The target was limonene-1,2-epoxide hydrolase, from bacteria.

Target sequence: MTKPLTPAETVRSFIQCFNQNRLEDALEYLAEDVFYHNIPLEPIVGREATRAFMAEFDLGNSLRAEWEILALATDGETVLTERIDKFYRAGGPREGIPLMGSFRVQDGKITVWRDYFDLTAFQNMVVLHTPRT

Starting minibinder sequence: PFTPEQLDWLATMLFPMVPQMRRMLRKMEARGIPDDSPAAKKFRAQLEQLAEIAREVRRELAAQ

Co-folded model of the target and the binder:
Amino acid sequence: MTKPLTPAETVRSFIQCFNQNRLEDALEYLAEDVFYHNIPLEPIVGREATRAFMAEFDLGNSLRAEWEILALATDGETVLTERIDKFYRAGGPREGIPLMGSFRVQDGKITVWRDYFDLTAFQNMVVLHTPRT
Amino acid sequence: PFTPEQLDWLATMLFPMVPQMRRMLRKMEARGIPDDSPAAKKFRAQLEQLAEIAREVRRELAAQ
Repeated sequence: MTKPLTPAETVRSFIQCFNQNRLEDALEYLAEDVFYHNIPLEPIVGREATRAFMAEFDLGNSLRAEWEILALATDGETVLTERIDKFYRAGGPREGIPLMGSFRVQDGKITVWRDYFDLTAFQNMVVLHTPRT
Repeated sequence: PFTPEQLDWLATMLFPMVPQMRRMLRKMEARGIPDDSPAAKKFRAQLEQLAEIAREVRRELAAQ
């Protein structure tokens, strides 16, 4: 029997699942009633709603993640991460955005996940190489 | 015109983003955020830009 993961270990493992294109494994780290909030947009409540949201982008299939933790700090059950989150399709560009993530971890599950980022920066990443008309 | 790789990338990202931003704008309006507030103006301009690109992507995909 392995020891339970710390909150920091839980978050690191969660992010690693995305980096390894293992979406279903990542989703298992989320509490069933997780509060997931990309701050510029509406929050999403529930693991299943989070799965549906990610499935809209085909994350874990044609869309892949490369999320890099630059710094991580903990305060009890709260984990704070500074990250660069890149998204890419195979053979495509790997542009990313900086962001700050906040996680609440209880009993080895993420119950709150907030990502703070600039929506304009995200938009620019998406359209960076489109032609002008 | 877009390359095939650009079409795939933009469709992957924009087709879900545009409806999500439209839903957020409707929620802002329902909460009484003024249309002329700086935040509402910026969000609407961003949405209009992305929606225009998404329409162009759909047109090019349909022509294939």

All structures and binding outcomes described here were computed, and none was measured in an experiment.

The first variant carried F2L, in the loop at the binder's N-terminus, where the phenylalanine rested against target T130 and P131. In the prediction, this replacement seemed strongly unfavorable to binding, so the starting design remained the parent, the best design so far. The variant could not be placed on the target with confidence. Leucine may have fitted this target loop less well than the ring did, though that did not establish a need for an aromatic residue.

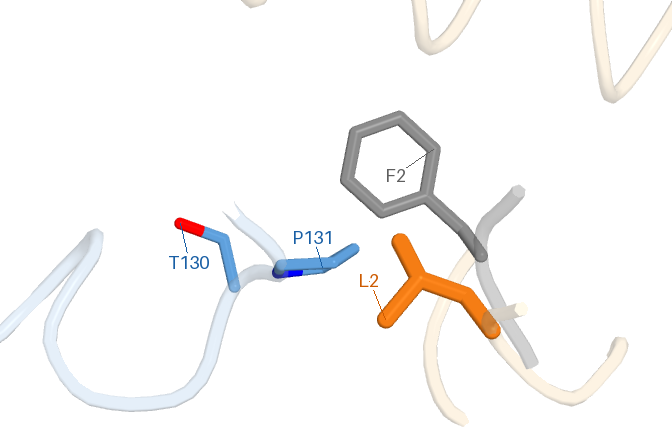
F2L is laid onto the parent's pose, with the old side chain gray, the new one orange, and target T130 and P131 blue. Only one of the repeated predictions is pictured each time, with dashes for its possible hydrogen bonds; the description keeps to bonds found in a majority of the models.

D8P and M13V were made together in the binder's first helix. D8 formed a salt bridge with target R89, and M13 reached target F57, L63, F122 and V126. Given these replacements, the variant was expected to fall far short of the parent in binding. P8 still touched R89 but had no charge to pair with it, and V13 kept only F122 and V126. New contacts elsewhere, including a salt bridge from binder E56 to target R132, did not compensate. The lost charge, proline's strain on a helix and valine's shorter reach could each have contributed.

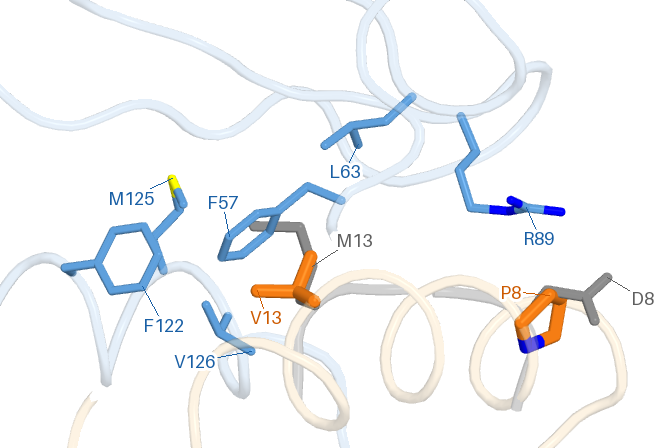
D8P and M13V are shown with target F57, L63, R89, F122 and V126.

The next variant combined W9M and M24D in the first helix. W9 lay against target F87, Y88, R89 and V126 and hydrogen-bonded to the V126 backbone, while M24 touched target L41 and E42. Against the parent, predicted binding was much weaker, and no reliable pose emerged. Methionine lacks tryptophan's broad ring and hydrogen-bond donor, and aspartate would put a negative charge beside E42, so either replacement might have been responsible.

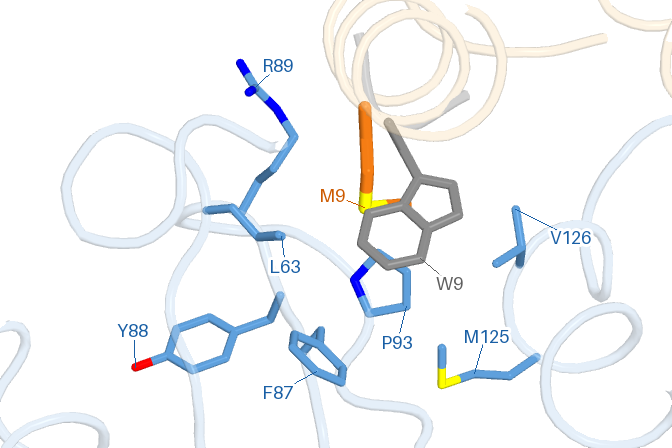
W9M is laid onto the parent's pose among target F87, Y88, R89 and V126.

M21I and I53L exchanged one hydrophobic residue on each binder helix. M21 only grazed target L41 and L119, and I53 leaned on target V127. Placed in the parent, the pair appeared highly unfavorable to modelled binding. I21 still brushed L41, and L53 kept V127. Elsewhere some packing was gained, but binder F2 lost target T130, binder W9 lost target R89, and binder Q20 lost its hydrogen bond to target E56. The altered side-chain shapes may have shifted how the helices sat on the target.

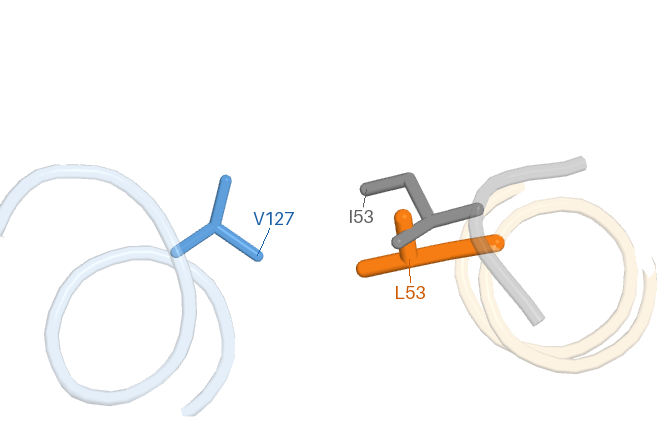
I53L is shown beside target V127, with the parent laid onto the variant's pose.

E56N replaced the binder's own E56, a second-helix residue with no lasting target contact. With this single replacement, the variant was expected to bind far less well than the parent, and its position on the target was uncertain. The parent's contacts did not explain this. Binder E56 had paired with target R132 in the D8P and M13V variant, so a charge effect was possible, as was asparagine's poor tendency to form helices.

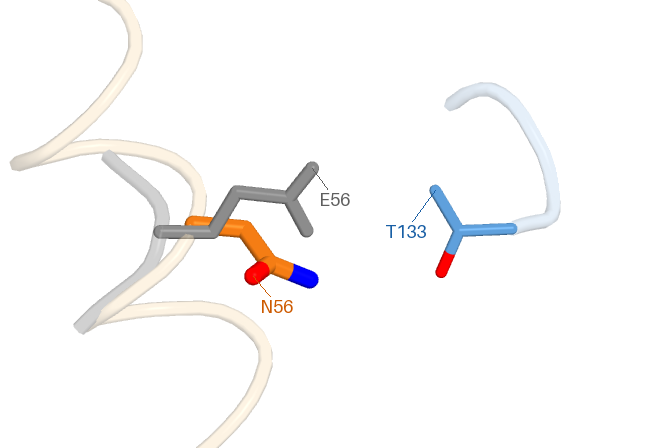
Binder E56N is laid onto the parent's pose near target T133.

M17F was paired with E56Q. Binder M17, in the first helix, sat against target F57 and F122, whereas binder E56 had no steady partner. Compared with the parent, computed binding was far weaker, with no dependable pose. A rigid ring may have crowded the target aromatics that flexible methionine accommodated. However, the binder also lost its charge at position 56 again, so the cause could not be assigned.

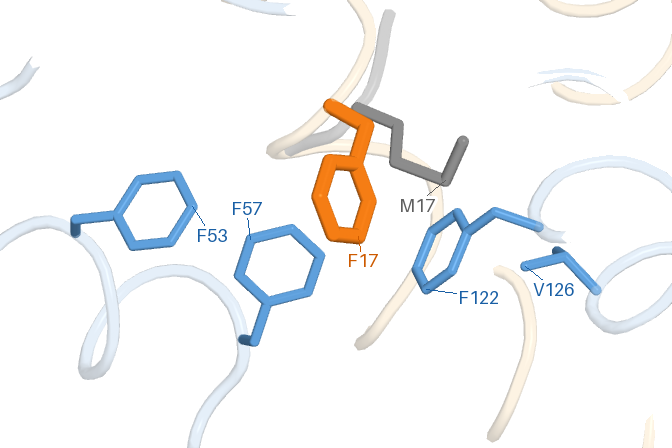
M17F is overlaid on the parent's pose with target F53, F57, F122 and V126.

Another variant joined D8E to E56N, lengthening the binder acid that paired with target R89 and neutralizing the one that lacked a regular contact. Together they seemed very unfavorable to predicted binding, and the complex had no trustworthy arrangement. Because E56N alone had already produced a large loss, this result said little about glutamate at position 8.

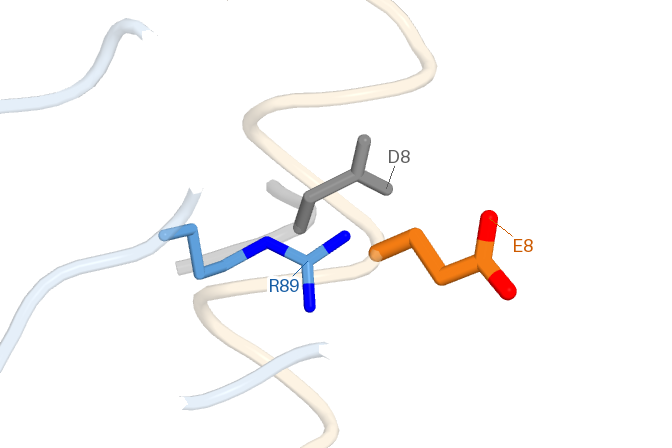
D8E is laid onto the parent's pose beside target R89.

D8E was then combined with P16D. Binder D8 held the salt bridge to target R89, and P16, midway along the first helix, nestled against target E56 and F57. Given both replacements, the variant was expected to trail the parent by a wide margin. No clear binding mode was found. Aspartate at position 16 would face an acid and an aromatic ring, a plausible mismatch, although D8E may also have mattered.

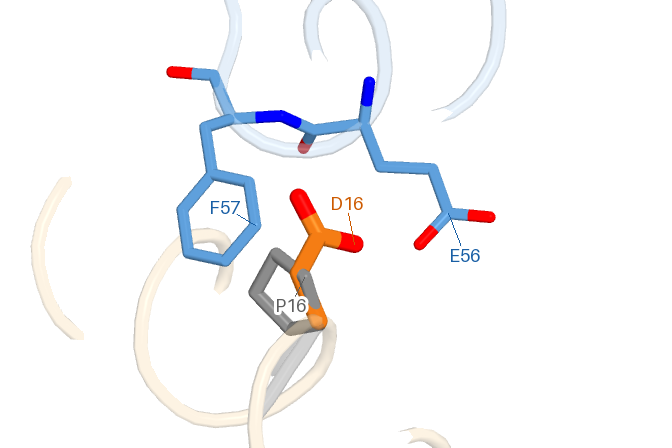
P16D is laid onto the parent's pose beside target E56 and F57.

Q20R changed a first-helix glutamine that touched target F53 and F57 and hydrogen-bonded to target E56. Against the parent, predicted binding was stronger, and this variant became the new parent. R20 kept F53, gave up F57 and formed a salt bridge with target E56. Binder Q6 gained contact with target T130, M17 with target L41, and Q46 a hydrogen bond to target Q123, while binder I53 left target V127. Arginine probably suited the site because its long stem could cover an aromatic ring while its charged tip met the acid.

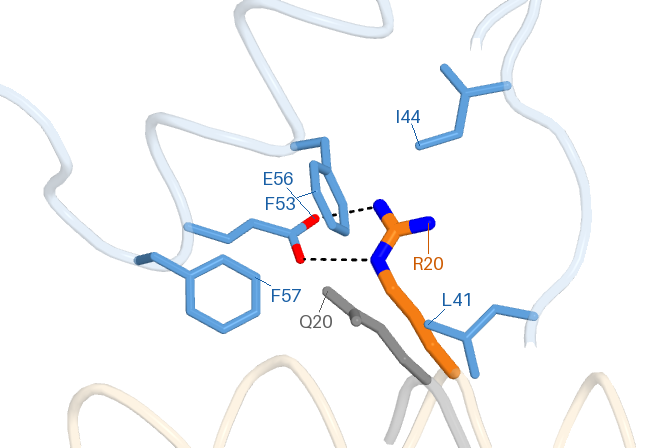
Q20R is shown with target L41, I44, F53, E56 and F57.

With R20 in place, D8Y and P16D replaced the binder's partner for target R89 and the proline next to target E56 and F57. In this parent the combination looked strongly unfavorable to computed binding, and no pose could be trusted. Tyrosine could not preserve the salt bridge, and D16 might have repelled the same target acid that binder R20 engaged. Neither effect was isolated.

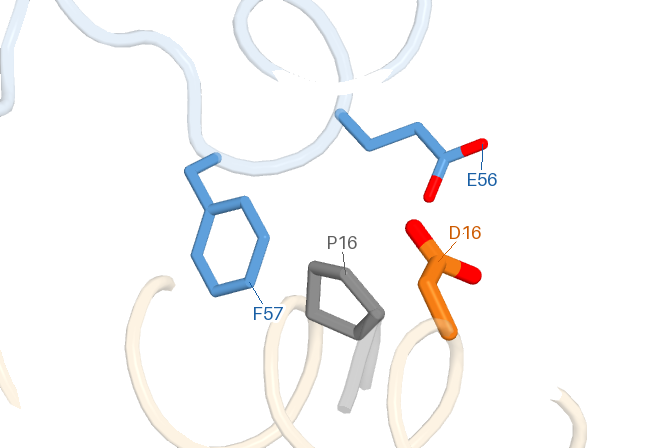
P16D is overlaid on the parent's pose with target E56 and F57.

P1G and R31D altered the binder's N-terminal residue and a position late in the first helix, neither of which touched the target consistently. Given these replacements, the variant was expected to surpass the parent in binding, and both were carried forward. The G1 backbone made hydrogen bonds with target T133, D31 stayed without a regular contact, and binder Q46 stopped packing against target Q123. Glycine's flexibility may have let the two chain ends meet, but the charge reversal at position 31 could also have helped.

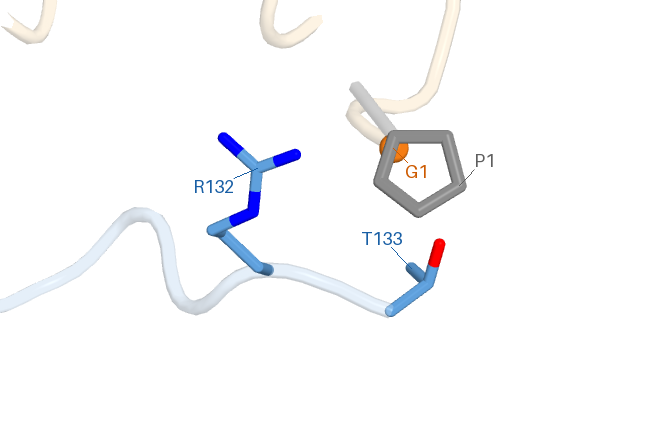
P1G is shown near target R132 and T133.

K42E reversed the charge of a binder lysine in the second helix that lightly brushed target D118 and T120. Relative to the parent, modelled binding was weaker, and the replacement was dropped. The new glutamate made no persistent contact, and binder D8 lost its packing against target R89. Even at the rim of the interface, a positive charge probably suited the neighborhood of target D118 better than a negative one.

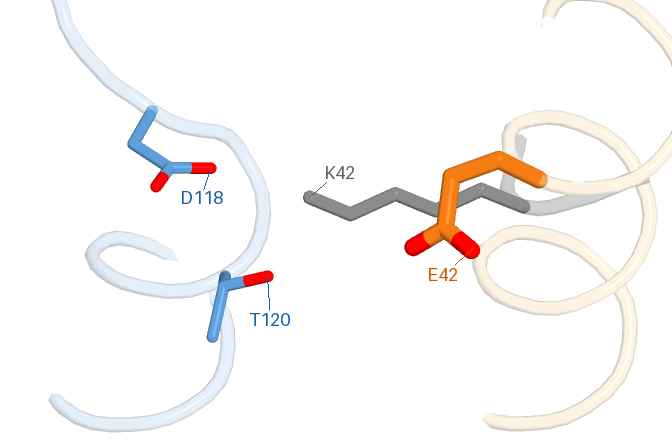
Binder K42E is shown with target D118 and T120.

P16M and M21N both fell in the first helix, where P16 met target E56 and F57 and M21 made glancing contact with target L41 and L119. The pair seemed severely unfavorable to predicted binding and left the binder without a convincing placement. Methionine might have been too long for the proline's space, or polar asparagine might have been a poor match for the nearby leucines.

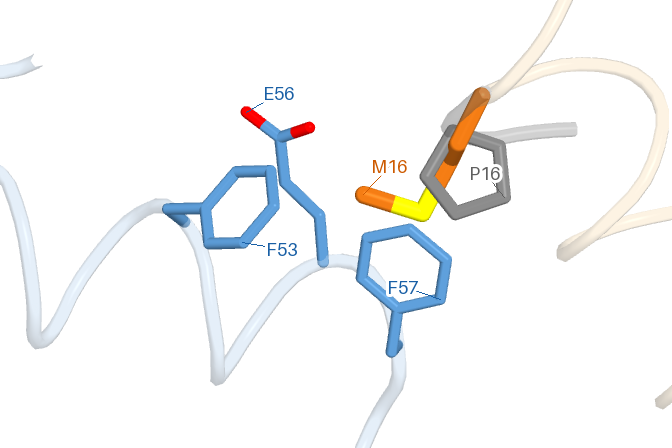
P16M is laid onto the parent's pose near target F53, E56 and F57.

R23Q and E60Q each removed a charge from the binder. R23, in the first helix, just reached target E42, and E60, in the second, formed a salt bridge with target R132. With both neutralized, the variant was expected to fall well below the parent in binding, a large loss that left its pose unresolved. Each old residue had faced an opposite charge, so reduced electrostatic attraction was a reasonable inference.

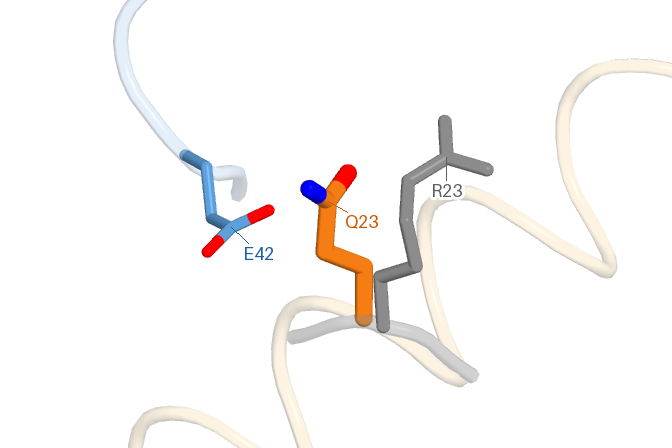
R23Q is laid onto the parent's pose beside target E42.

L10Y put an aromatic residue where a first-helix leucine rested on target V126. Set against the parent, predicted binding was much weaker, and the variant had no reliable docking position. Tyrosine is longer and stiffer than leucine and ends in a polar hydroxyl, so it probably fitted poorly in this hydrophobic contact.

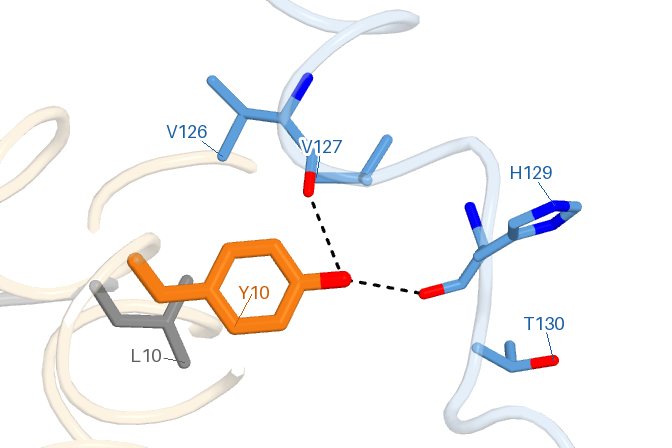
L10Y is shown with target V126, V127, H129 and T130.

F2I and M24K came next. In the current parent, binder F2 lay against target R132, and M24 against target L41 and E42. The replacements appeared favorable to computed binding, and the variant became the parent. I2 settled on target P131, while K24 kept L41 and E42 and added a salt bridge to E42. Binder W9 gained a hydrogen bond to the target F87 backbone and contact with target M125, although G1 lost its bonds to target T133. Lysine plausibly preserved methionine's packing while adding a complementary charge, consistent with the poor showing of the variant containing M24D. Still, its share could not be separated from that of F2I.

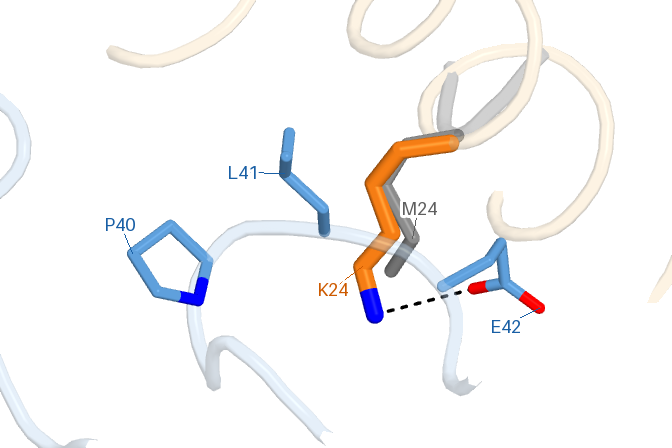
M24K is shown with target P40, L41 and E42.

M13Y and M17L changed methionines one turn apart on the first helix. M13 touched target L63, F87 and F122, and M17 touched target L41 and F122. Given this pair, the variant was expected to bind far more weakly than the parent, and no credible pose was obtained. Tyrosine's bulk and hydroxyl may have suited the hydrophobic patch badly, though this variant alone could not distinguish the two replacements.

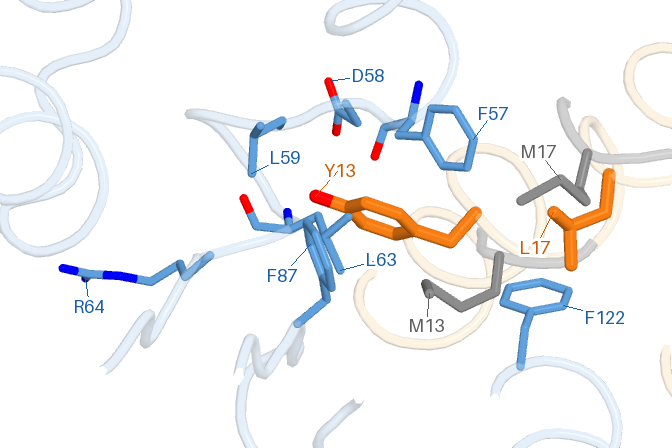
M13Y and M17L are laid onto the parent's pose among target F57, L63, F87 and F122.

M17L was also tried with Q6V. Binder Q6, early in the first helix, touched target P93, and M17 lay against target L41 and F122. Versus the parent, predicted binding was about equivalent, and the parent was retained. V6 kept P93 and added target H129, and L17 kept the methionine's partners, while binder R20, M21 and L50 each lost some packing. Leucine therefore seemed tolerable at position 17, pointing to M13Y as the likelier cause of the preceding loss, unless Q6V was compensating here.

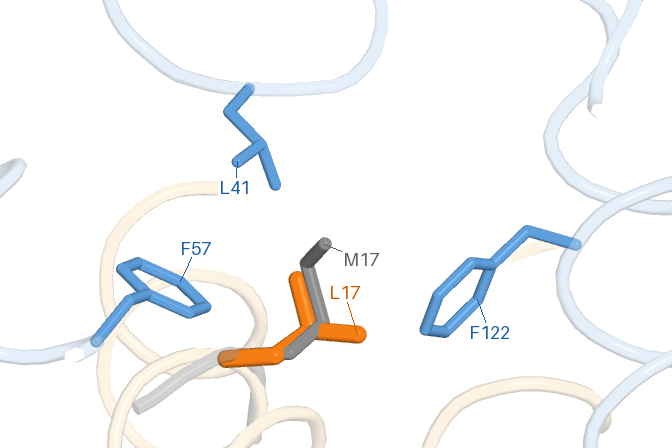
M17L is shown with target L41, F57 and F122.

The best design of the series carried P1G, F2I, Q20R, M24K and R31D. Its interface was modelled with confidence, and its predicted binding was far better than that of the starting design.

Final sequence: GITPEQLDWLATMLFPMVPRMRRKLRKMEADGIPDDSPAAKKFRAQLEQLAEIAREVRRELAAQ

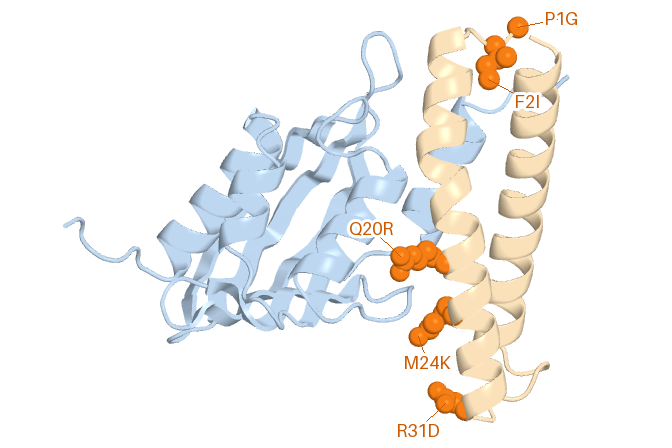
The whole final complex shows the target in pale blue and the binder in pale orange, with side chains that differ from the start as orange spheres.

For this target, the predictions favored a first helix with a closely fitted nonpolar face. Binder W9 supplied a broad ring against target P93, M125 and H129, along with a hydrogen bond to the target backbone. Binder L10 and L14 covered target V126, M13 and M17 converged on target F122, and compact P16 sat by target F57. Aliphatic or methionine side chains were preferred at positions 10, 13 and 17. The second helix added support, with F43, L50 and I53 against target L119, F122 and V126, and Q46 and Q49 hydrogen-bonding to target Q123.

Around that face, the predictions favored complementary charges: binder D8 for target R89, R20 for target E56, and K24 for target E42. Of the retained replacements, only Q20R was shown to help the prediction on its own. The single replacements to avoid were F2L, L10Y, K42E and binder E56N. Paired replacements gave less certain warnings against acids at binder positions 16 and 24, aromatic rings at 13 and 17, and the loss of W9, M21 or the charges at 8, 23 and 60.